Designing a minibinder against an archaeal DUF424 family protein

Our target was a DUF424 family protein from Archaea, with this sequence: MVIVGDDMVAKVRVNMFPCENKTEIEVVSNSDGDFIITVVSSCAKAKKFIEGLNPLSLTDLSNKSESKIFKKFIESDMSANCLVLSGVLTAGWVEAGMIARSMAKKGVPLSIEFIE

The minibinder started out as: SIYEAAMRIVRRLIRRSPNPSIRKFFRLIYRQLAKLKKKYDDDDDDDDDDLRRERRKVAKILTEALNSEWFKKLVDDETIRMMRQVIRILENN

The two are predicted to dock like this:
């Protein structure tokens, strides 16, 4: 199919344990080159963290020391090990072209697994 | 200018990149440099600390892409070399 403008939406789902919360994060760029996050989450902390971030710049997605994403995470009541931060960055990286959509379409989860 | 030199290379990166995501990334970089060039052209005072800081933020973005296997798997060595050339231009002035 040639004409489908099926540029995959830059969207990820973060599944957490033991809280079992699910957070879906979508990032879309606008005409100014800024990035807009939307969130659907069963976690009130994740919603609070994400809903104050807009708009994001490419610097926010890529420069840890200058990023308001990292600053807000540090100031938040999110657990330090919560994967939502990585979810925001990963969705943002797909929208910014830093992760190719062809790689994202493979649907391979990024994961932390407990092992013996 | 610093910005014109960097933008010339980034335009070539856009033209030679077959992957649509990679082209979008370089177009975002180009747009950021164009904004900085406009500030520089409009003010034409010394290349002040704010402009220097801003262009180093762009260099950092390129560096982060080069630190990522997500990005490096999709670009050839020439693209990496050209990106490093842009970084040098932005950081060394």
């Amino acid at each position: 199919m040639v004409i489908v403008g099926d540029d995959m939406v830059a969207k990820v789902r973060v599944n957490m344990f033991p809280c079992e919360n699910k957070t879906e994060i979508e990032v879309v760029s606008n005409s100014d080159g800024d990035f807009i996050i939307t969130v659907v989450s069963s976690c009130a902390k994740a919603k609070k963290f994400i809903e104050g971030l807009n708009p994001l710049s490419l610097t926010d997605l890529s420069n840890k020391s200058e990023s308001k994403i990292f600053k807000k995470f540090i100031e938040s009541d999110m657990s330090a090990n919560c994967l939502v931060l990585s979810g925001v960055l990963t969705a943002g990286w797909v929208e910014a072209g830093m992760i190719a959509r062809s790689m994202a379409k493979k649907g391979v989860p990024l994961s932390i697994e407990f092992i013996e | 200018s610093i910005y014109e030199a960097a933008m010339r290379i980034v335009r070539r990166l856009i033209r030679r990149s077959p992957n649509p995501s990679i082209r979008k990334f370089f177009r975002l970089i180009y747009r950021q440099l164009a904004k900085l060039k406009k500030k520089y052209d409009d003010d034409d005072d010394d290349d002040d600390d704010d402009l220097r800081r801003e262009r180093r933020k762009v260099a950092k973005i390129l560096t982060e892409a080069l630190n990522s296997e997500w990005f490096k798997k999709l670009v050839d060595d020439e693209t990496i070399r050209m990106m490093r050339q842009v970084i040098r231009i932005l950081e060394n002035n």

Every structure and binding outcome here was predicted by computer, and none was measured in an experiment.

Round one put leucine in place of the binder's Lys24, on helix 2. That lysine hydrogen-bonded to the target's Ser29 and Glu95 backbone and formed a salt bridge with Glu95, though it sat near the target's similarly charged Arg101. The predicted effect of leucine on binding to the target: probable impairment. Leucine rested against the target's Ala96, which apparently could not repay the lost polar bonds. The starting design remained the incumbent, our best so far.

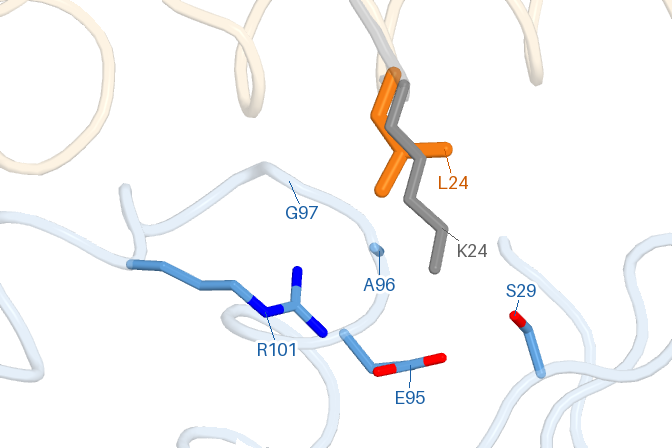
Leucine (orange, new) in place of the binder's Lys24 (gray, old), with the target's Ser29, Glu95, Ala96 and Arg101 in blue. Here and below, any dashes link polar atoms that lie close in one sampled model; the text follows the consensus of the predictions, so the two can differ.

Round two tried valine in place of Ile61, which reached from binder helix 3 to the target's Leu58, Thr59 and Ser62. For valine, the computed call: no difference. One carbon shorter, it let go of Thr59 but held Leu58 and Ser62, suggesting that the extra reach mattered little. Isoleucine stayed.

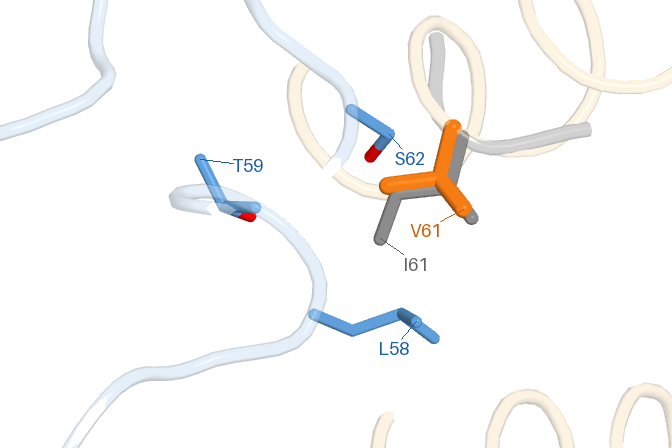
Valine in place of the binder's Ile61, with the target's Leu58, Thr59 and Ser62.

Round three made two swaps on binder helix 2: histidine in place of Leu28, which touched the target's Ala96, and glutamate in place of Gln32, which touched the target's Leu58. The pair weakened predicted binding and was dropped. Histidine met the target's Phe35 as well as Ala96, but glutamate found no lasting partner, and the binder's Lys24 lost its hydrogen bond to the target's Ser29. A polar ring may have suited that greasy patch poorly, although this round could not separate the swaps.

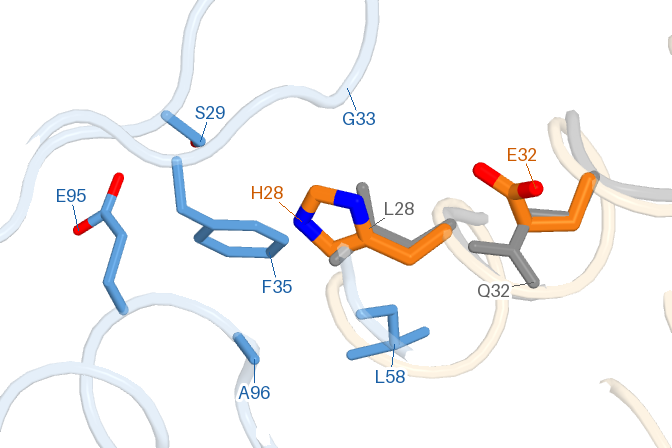
Histidine and glutamate in place of the binder's Leu28 and Gln32, with the target's Phe35, Leu58 and Ala96.

Round four reversed a charge, with glutamate in place of Lys60, a binder helix 3 residue lying against the target's Asn63. Here was the call for glutamate: predicted binding was flat. It made a hydrogen bond to Asn63, but such a bond often just replaces one to water, which may be why nothing was gained. Lysine stayed.

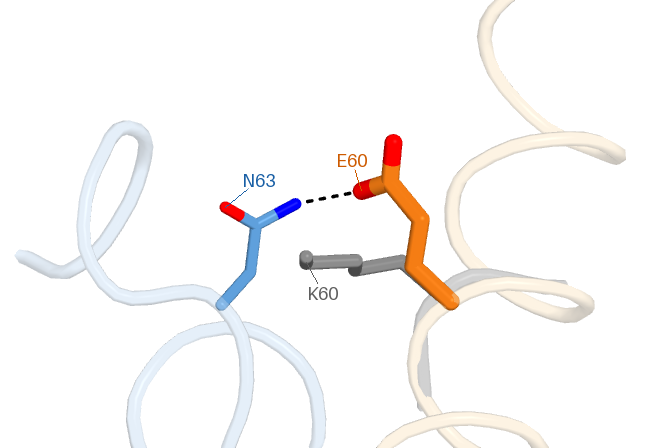
Glutamate in place of the binder's Lys60, with the target's Asn63.

Round five put leucine in place of Ala65, on the same binder helix, where alanine only grazed the target's Met98. Modelled binding by the leucine variant resembled that of the incumbent. The larger side chain did settle against Met98, so the contacts alone did not explain the lack of gain. The swap was set aside.

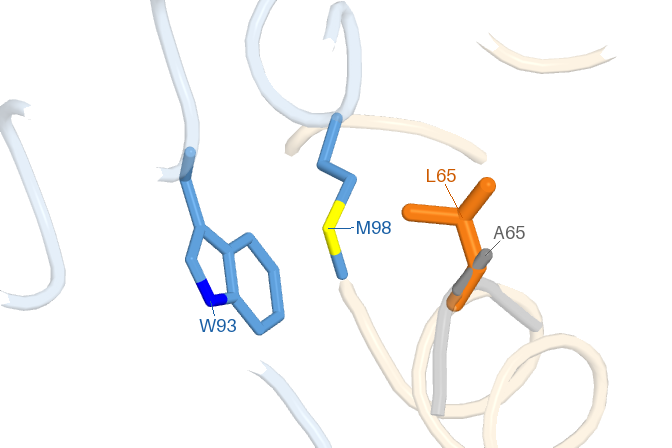
Leucine in place of the binder's Ala65, with the target's Trp93 and Met98.

Round six brought proline in place of Arg53 and lysine in place of Glu64, both on binder helix 3. The arginine formed a salt bridge with the target's Glu66, while the glutamate touched the target's Ser62 and paired with the target's own Lys64. As for these swaps, the binder ended up binding far worse in the prediction, and both were discarded. The variant could not be placed reliably on the target, leaving no new contacts to read. Both salt bridges were forfeited, proline tends to disrupt helices, and lysine would have faced another lysine; any of these could have contributed.

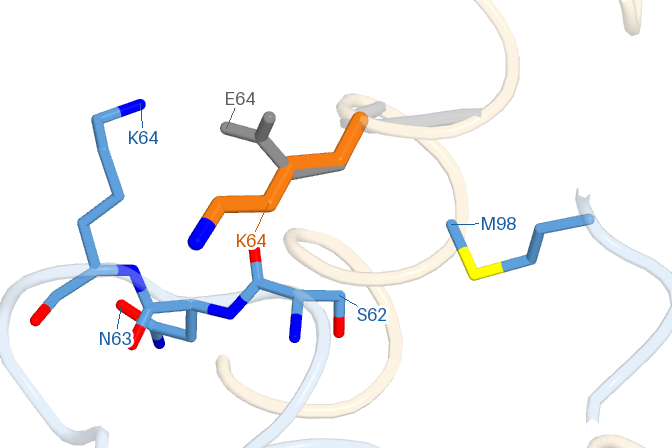
Lysine in place of the binder's Glu64, laid onto the earlier design's pose, with the target's Ser62, Asn63 and Lys64.

Round seven tried leucine in place of Ser21, on binder helix 2. The serine nestled against the target's Gly97 and Ala100 and hydrogen-bonded to the backbone of its Arg101. Leucine's expected effect on binding to the target: probable impairment, and a large one. No trustworthy arrangement of the complex emerged. Most likely, a spot so close to the target's backbone had no room for leucine, which also lacks serine's hydroxyl. Serine stayed.

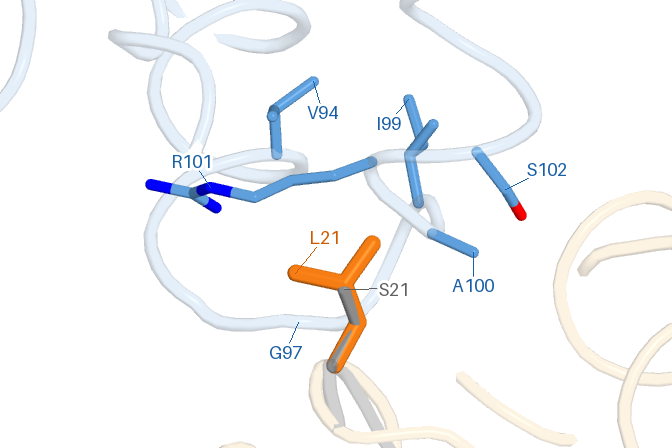
Leucine in place of the binder's Ser21, laid onto the earlier design's pose, with the target's Gly97, Ala100 and Arg101.

Round eight combined leucine in place of Arg31, on binder helix 2, with methionine in place of Leu74, on helix 4. The arginine merely brushed the target's Ser31, Asp32 and Gly33, and Leu74 touched the target's Ala100. For this pair, the computed call: better. The new Leu31 leaned on the target's Asp32, and Met74 lay along its Met98, Ile99 and Ala100. Elsewhere, the binder's Leu28 gained the target's Gly33 and Phe35, while the binder's Ser21 slipped off Ala100. Flexible methionine plausibly followed that hydrophobic loop more closely, but neither swap could claim the credit alone. Both went into the new incumbent.

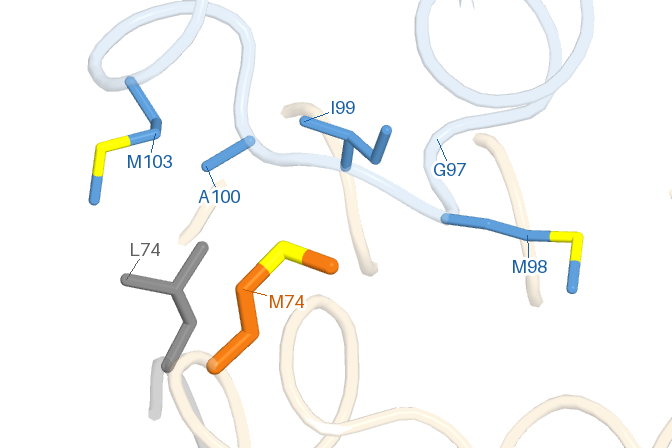
Methionine in place of the binder's Leu74, with the target's Met98, Ile99 and Ala100.

Round nine put arginine in place of the binder's Lys24 and histidine in place of its Leu28. The lysine still bonded to the target's Ser29 and Glu95, and the leucine now covered the target's Gly33, Phe35 and Ala96. Together the swaps weakened modelled binding, so the incumbent stood. Arginine kept the Ser29 bond and the salt bridge and touched Ala96, but lost the bond to the Glu95 backbone. Histidine held only Phe35. It had now appeared in two losing pairs, which cast suspicion on it without clearing arginine.

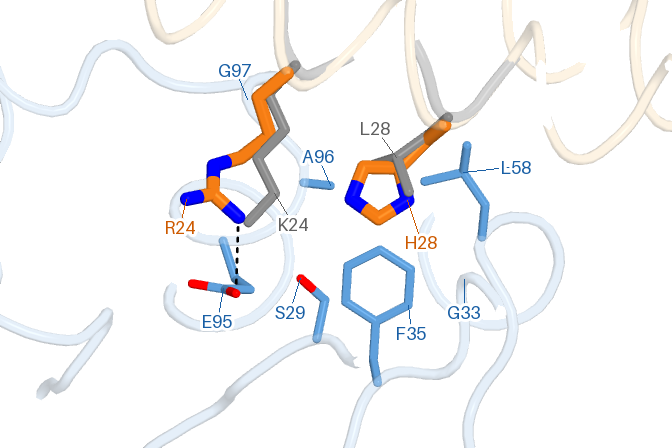
Arginine and histidine in place of the binder's Lys24 and Leu28, with the target's Ser29, Phe35, Glu95 and Ala96.

Round ten tried isoleucine in place of the binder's Lys60, which touched the target's Asn63, and lysine in place of the binder's Glu64, partner to the target's Ser62 and Lys64. Here was the call for the pair: expected binding was down. The new residues still met Asn63 and Ser62, but the salt bridge was gone. Turning attraction into repulsion was a plausible cause, though isoleucine may have shared the blame. Neither was kept.

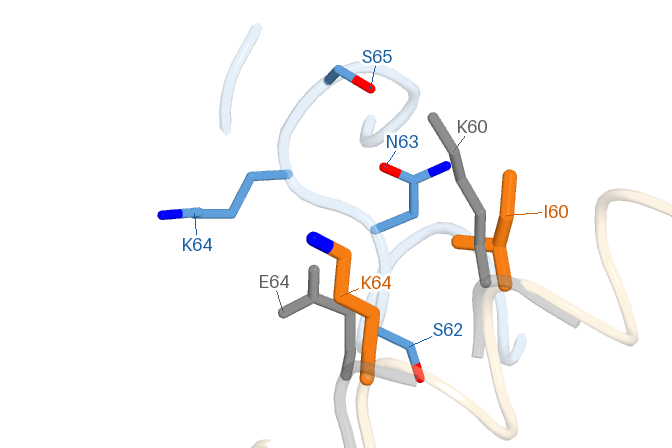
Isoleucine and lysine in place of the binder's Lys60 and Glu64, with the target's Ser62, Asn63 and Lys64.

Round eleven returned to binder helix 2, with tryptophan in place of Phe25 and asparagine in place of Leu28. The phenylalanine lay over the target's Gly97 and Met98, and the leucine over its Gly33, Phe35 and Ala96. Predicted binding by this variant trailed far behind that of the incumbent, which stayed. With no dependable placement to inspect, we could only infer that tryptophan crowded a close fit, that asparagine spoiled a hydrophobic contact, or both.

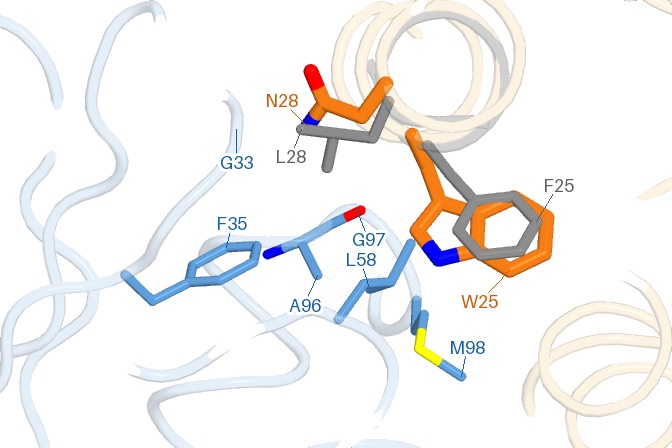
Tryptophan and asparagine in place of the binder's Phe25 and Leu28, laid onto the earlier design's pose, with the target's Phe35, Ala96, Gly97 and Met98.

Round twelve paired valine in place of the binder's Ile61 with tyrosine in place of Lys73, on its helix 4. The isoleucine touched the target's Leu58, Thr59 and Ser62, while the lysine scarcely reached the target's Met103. As for this combination, the binder was predicted to end up binding about as well as before, and the incumbent held. Tyrosine made firmer contact with Met103, but valine kept only Leu58, and the binder's Gln32 came away from that same target leucine. A gain and a loss may have cancelled, or neither mattered much.

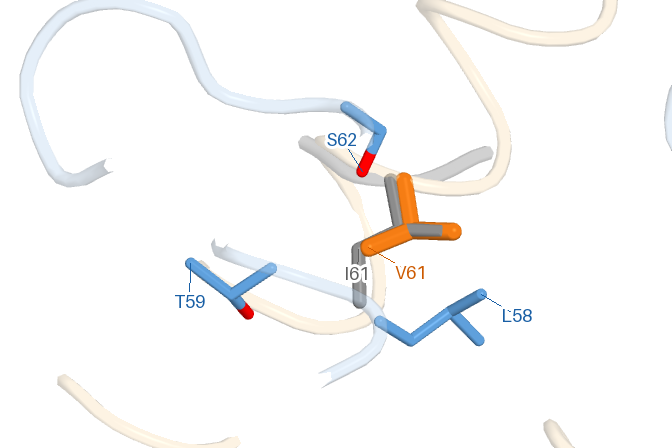
Valine in place of the binder's Ile61, with the target's Leu58, Thr59 and Ser62.

Round thirteen tested, on its own, glutamate in place of the binder's Gln32, which rested on the target's Leu58. Its computed effect on binding to the target: a probable wash. Glutamate had no stable contact, and the binder's Leu28 lost touch with the target's Gly33. Glutamine stayed, but its contact looked dispensable. That pointed to histidine as the likelier trouble in round three, although the incumbent had changed since then.

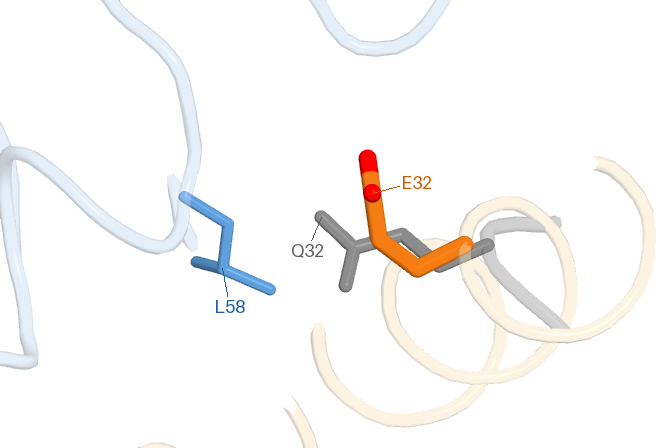
Glutamate in place of the binder's Gln32, with the target's Leu58.

Round fourteen put valine in place of the binder's Glu64, which touched the target's Ser62 and formed the salt bridge with the target's Lys64. For valine, the modelled call: better. It gave up the bridge, kept Ser62 and reached the target's Trp93. Hydrophobic contact with that ring was probably worth more than the charge pair. This also suggested that, if position 64 had hurt in rounds six and ten, the incoming lysine mattered more than the missing bridge. Valine joined the incumbent.

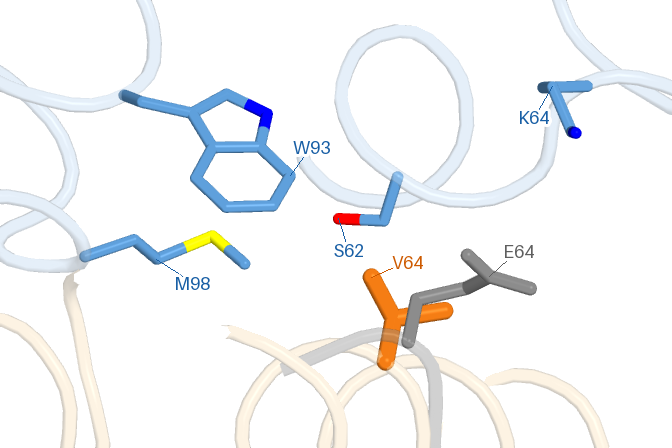
Valine in place of the binder's Glu64, with the target's Ser62, Lys64 and Trp93.

Round fifteen brought arginine in place of the binder's Lys24, which engaged the target's Ser29 and Glu95, and leucine in place of the binder's Met74, which spanned the target's Met98, Ile99 and Ala100. These swaps weakened predicted binding and were dropped. Arginine preserved lysine's contacts and added a bond to the Glu95 backbone, and the binder's Ser21 regained Ala100. Leucine, however, reached only Ala100. Reduced coverage of that loop seemed the likelier cause, in keeping with round eight, though neither swap was ever tested alone.

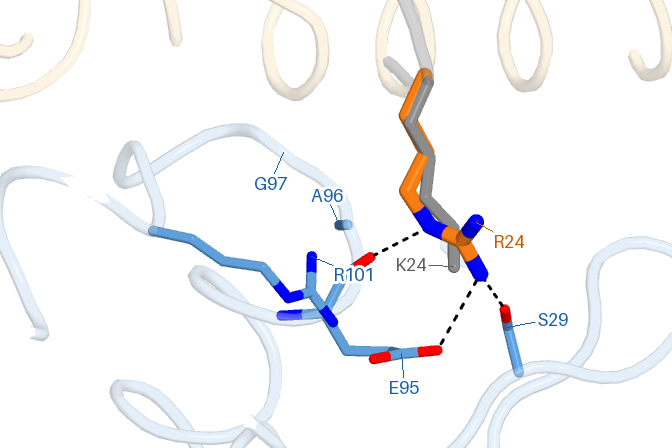
Arginine in place of the binder's Lys24, with the target's Ser29, Glu95 and Arg101.

Round sixteen tried glutamate in place of the binder's Leu28, which sat on the target's Gly33, Phe35 and Ala96, and isoleucine in place of Lys57, on binder helix 3, which just skimmed the target's Thr59. Here was the call for the two swaps: computed binding was sharply down, and the incumbent stood. No reliable bound structure came out. Pushing a charge into a hydrophobic patch was the more natural explanation, but isoleucine could not be excluded.

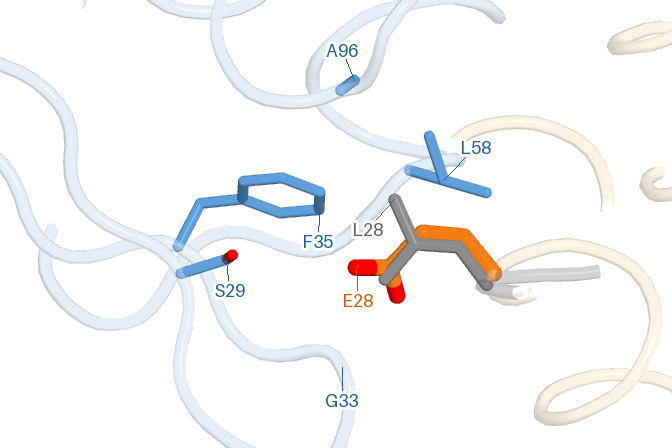
Glutamate in place of the binder's Leu28, laid onto the earlier design's pose, with the target's Gly33, Phe35 and Ala96.

So the best design overall came from round fourteen, carrying leucine in place of Arg31, valine in place of Glu64 and methionine in place of Leu74. It was predicted to bind far better than the start, with a confidently modelled interface. Its sequence was: SIYEAAMRIVRRLIRRSPNPSIRKFFRLIYLQLAKLKKKYDDDDDDDDDDLRRERRKVAKILTVALNSEWFKKMVDDETIRMMRQVIRILENN

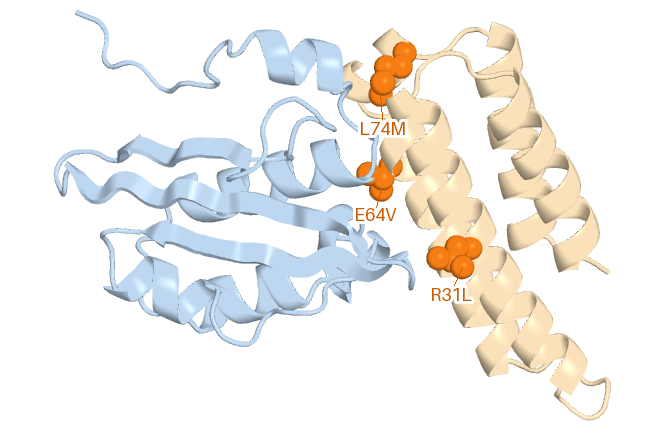
The whole final complex, with the target pale blue, the binder pale orange and the binder's changed side chains, Leu31, Val64 and Met74, as orange spheres.

What, then, did this target want? On binder helix 2, the predictions favored a small hydrogen-bonding serine at 21 against the target's backbone, and lysine at 24 for the target's Ser29 and Glu95. They favored hydrophobic side chains just beyond: phenylalanine at 25 over the target's Gly97 and Met98, and leucine at 28 on its Gly33, Phe35 and Ala96. On helix 3, they favored valine at 64 beside the target's Trp93, the only gain traced to a single swap, and accepted isoleucine or valine at 61. Leucine at 31 and methionine at 74 were favored as a pair. That methionine joined the binder's Trp70 and Phe71, neither ever varied, in covering the target's hydrophobic loop around Met98 and Ile99.

The predictions offered little reward for the single swaps at binder positions 32, 60 and 65. They argued against bulk at 21 and against losing the polar bonds at 24. Less directly, since the evidence came from paired swaps, they also argued against polar or charged residues at 28, tryptophan at 25, proline within helix 3 and a positive charge at 64.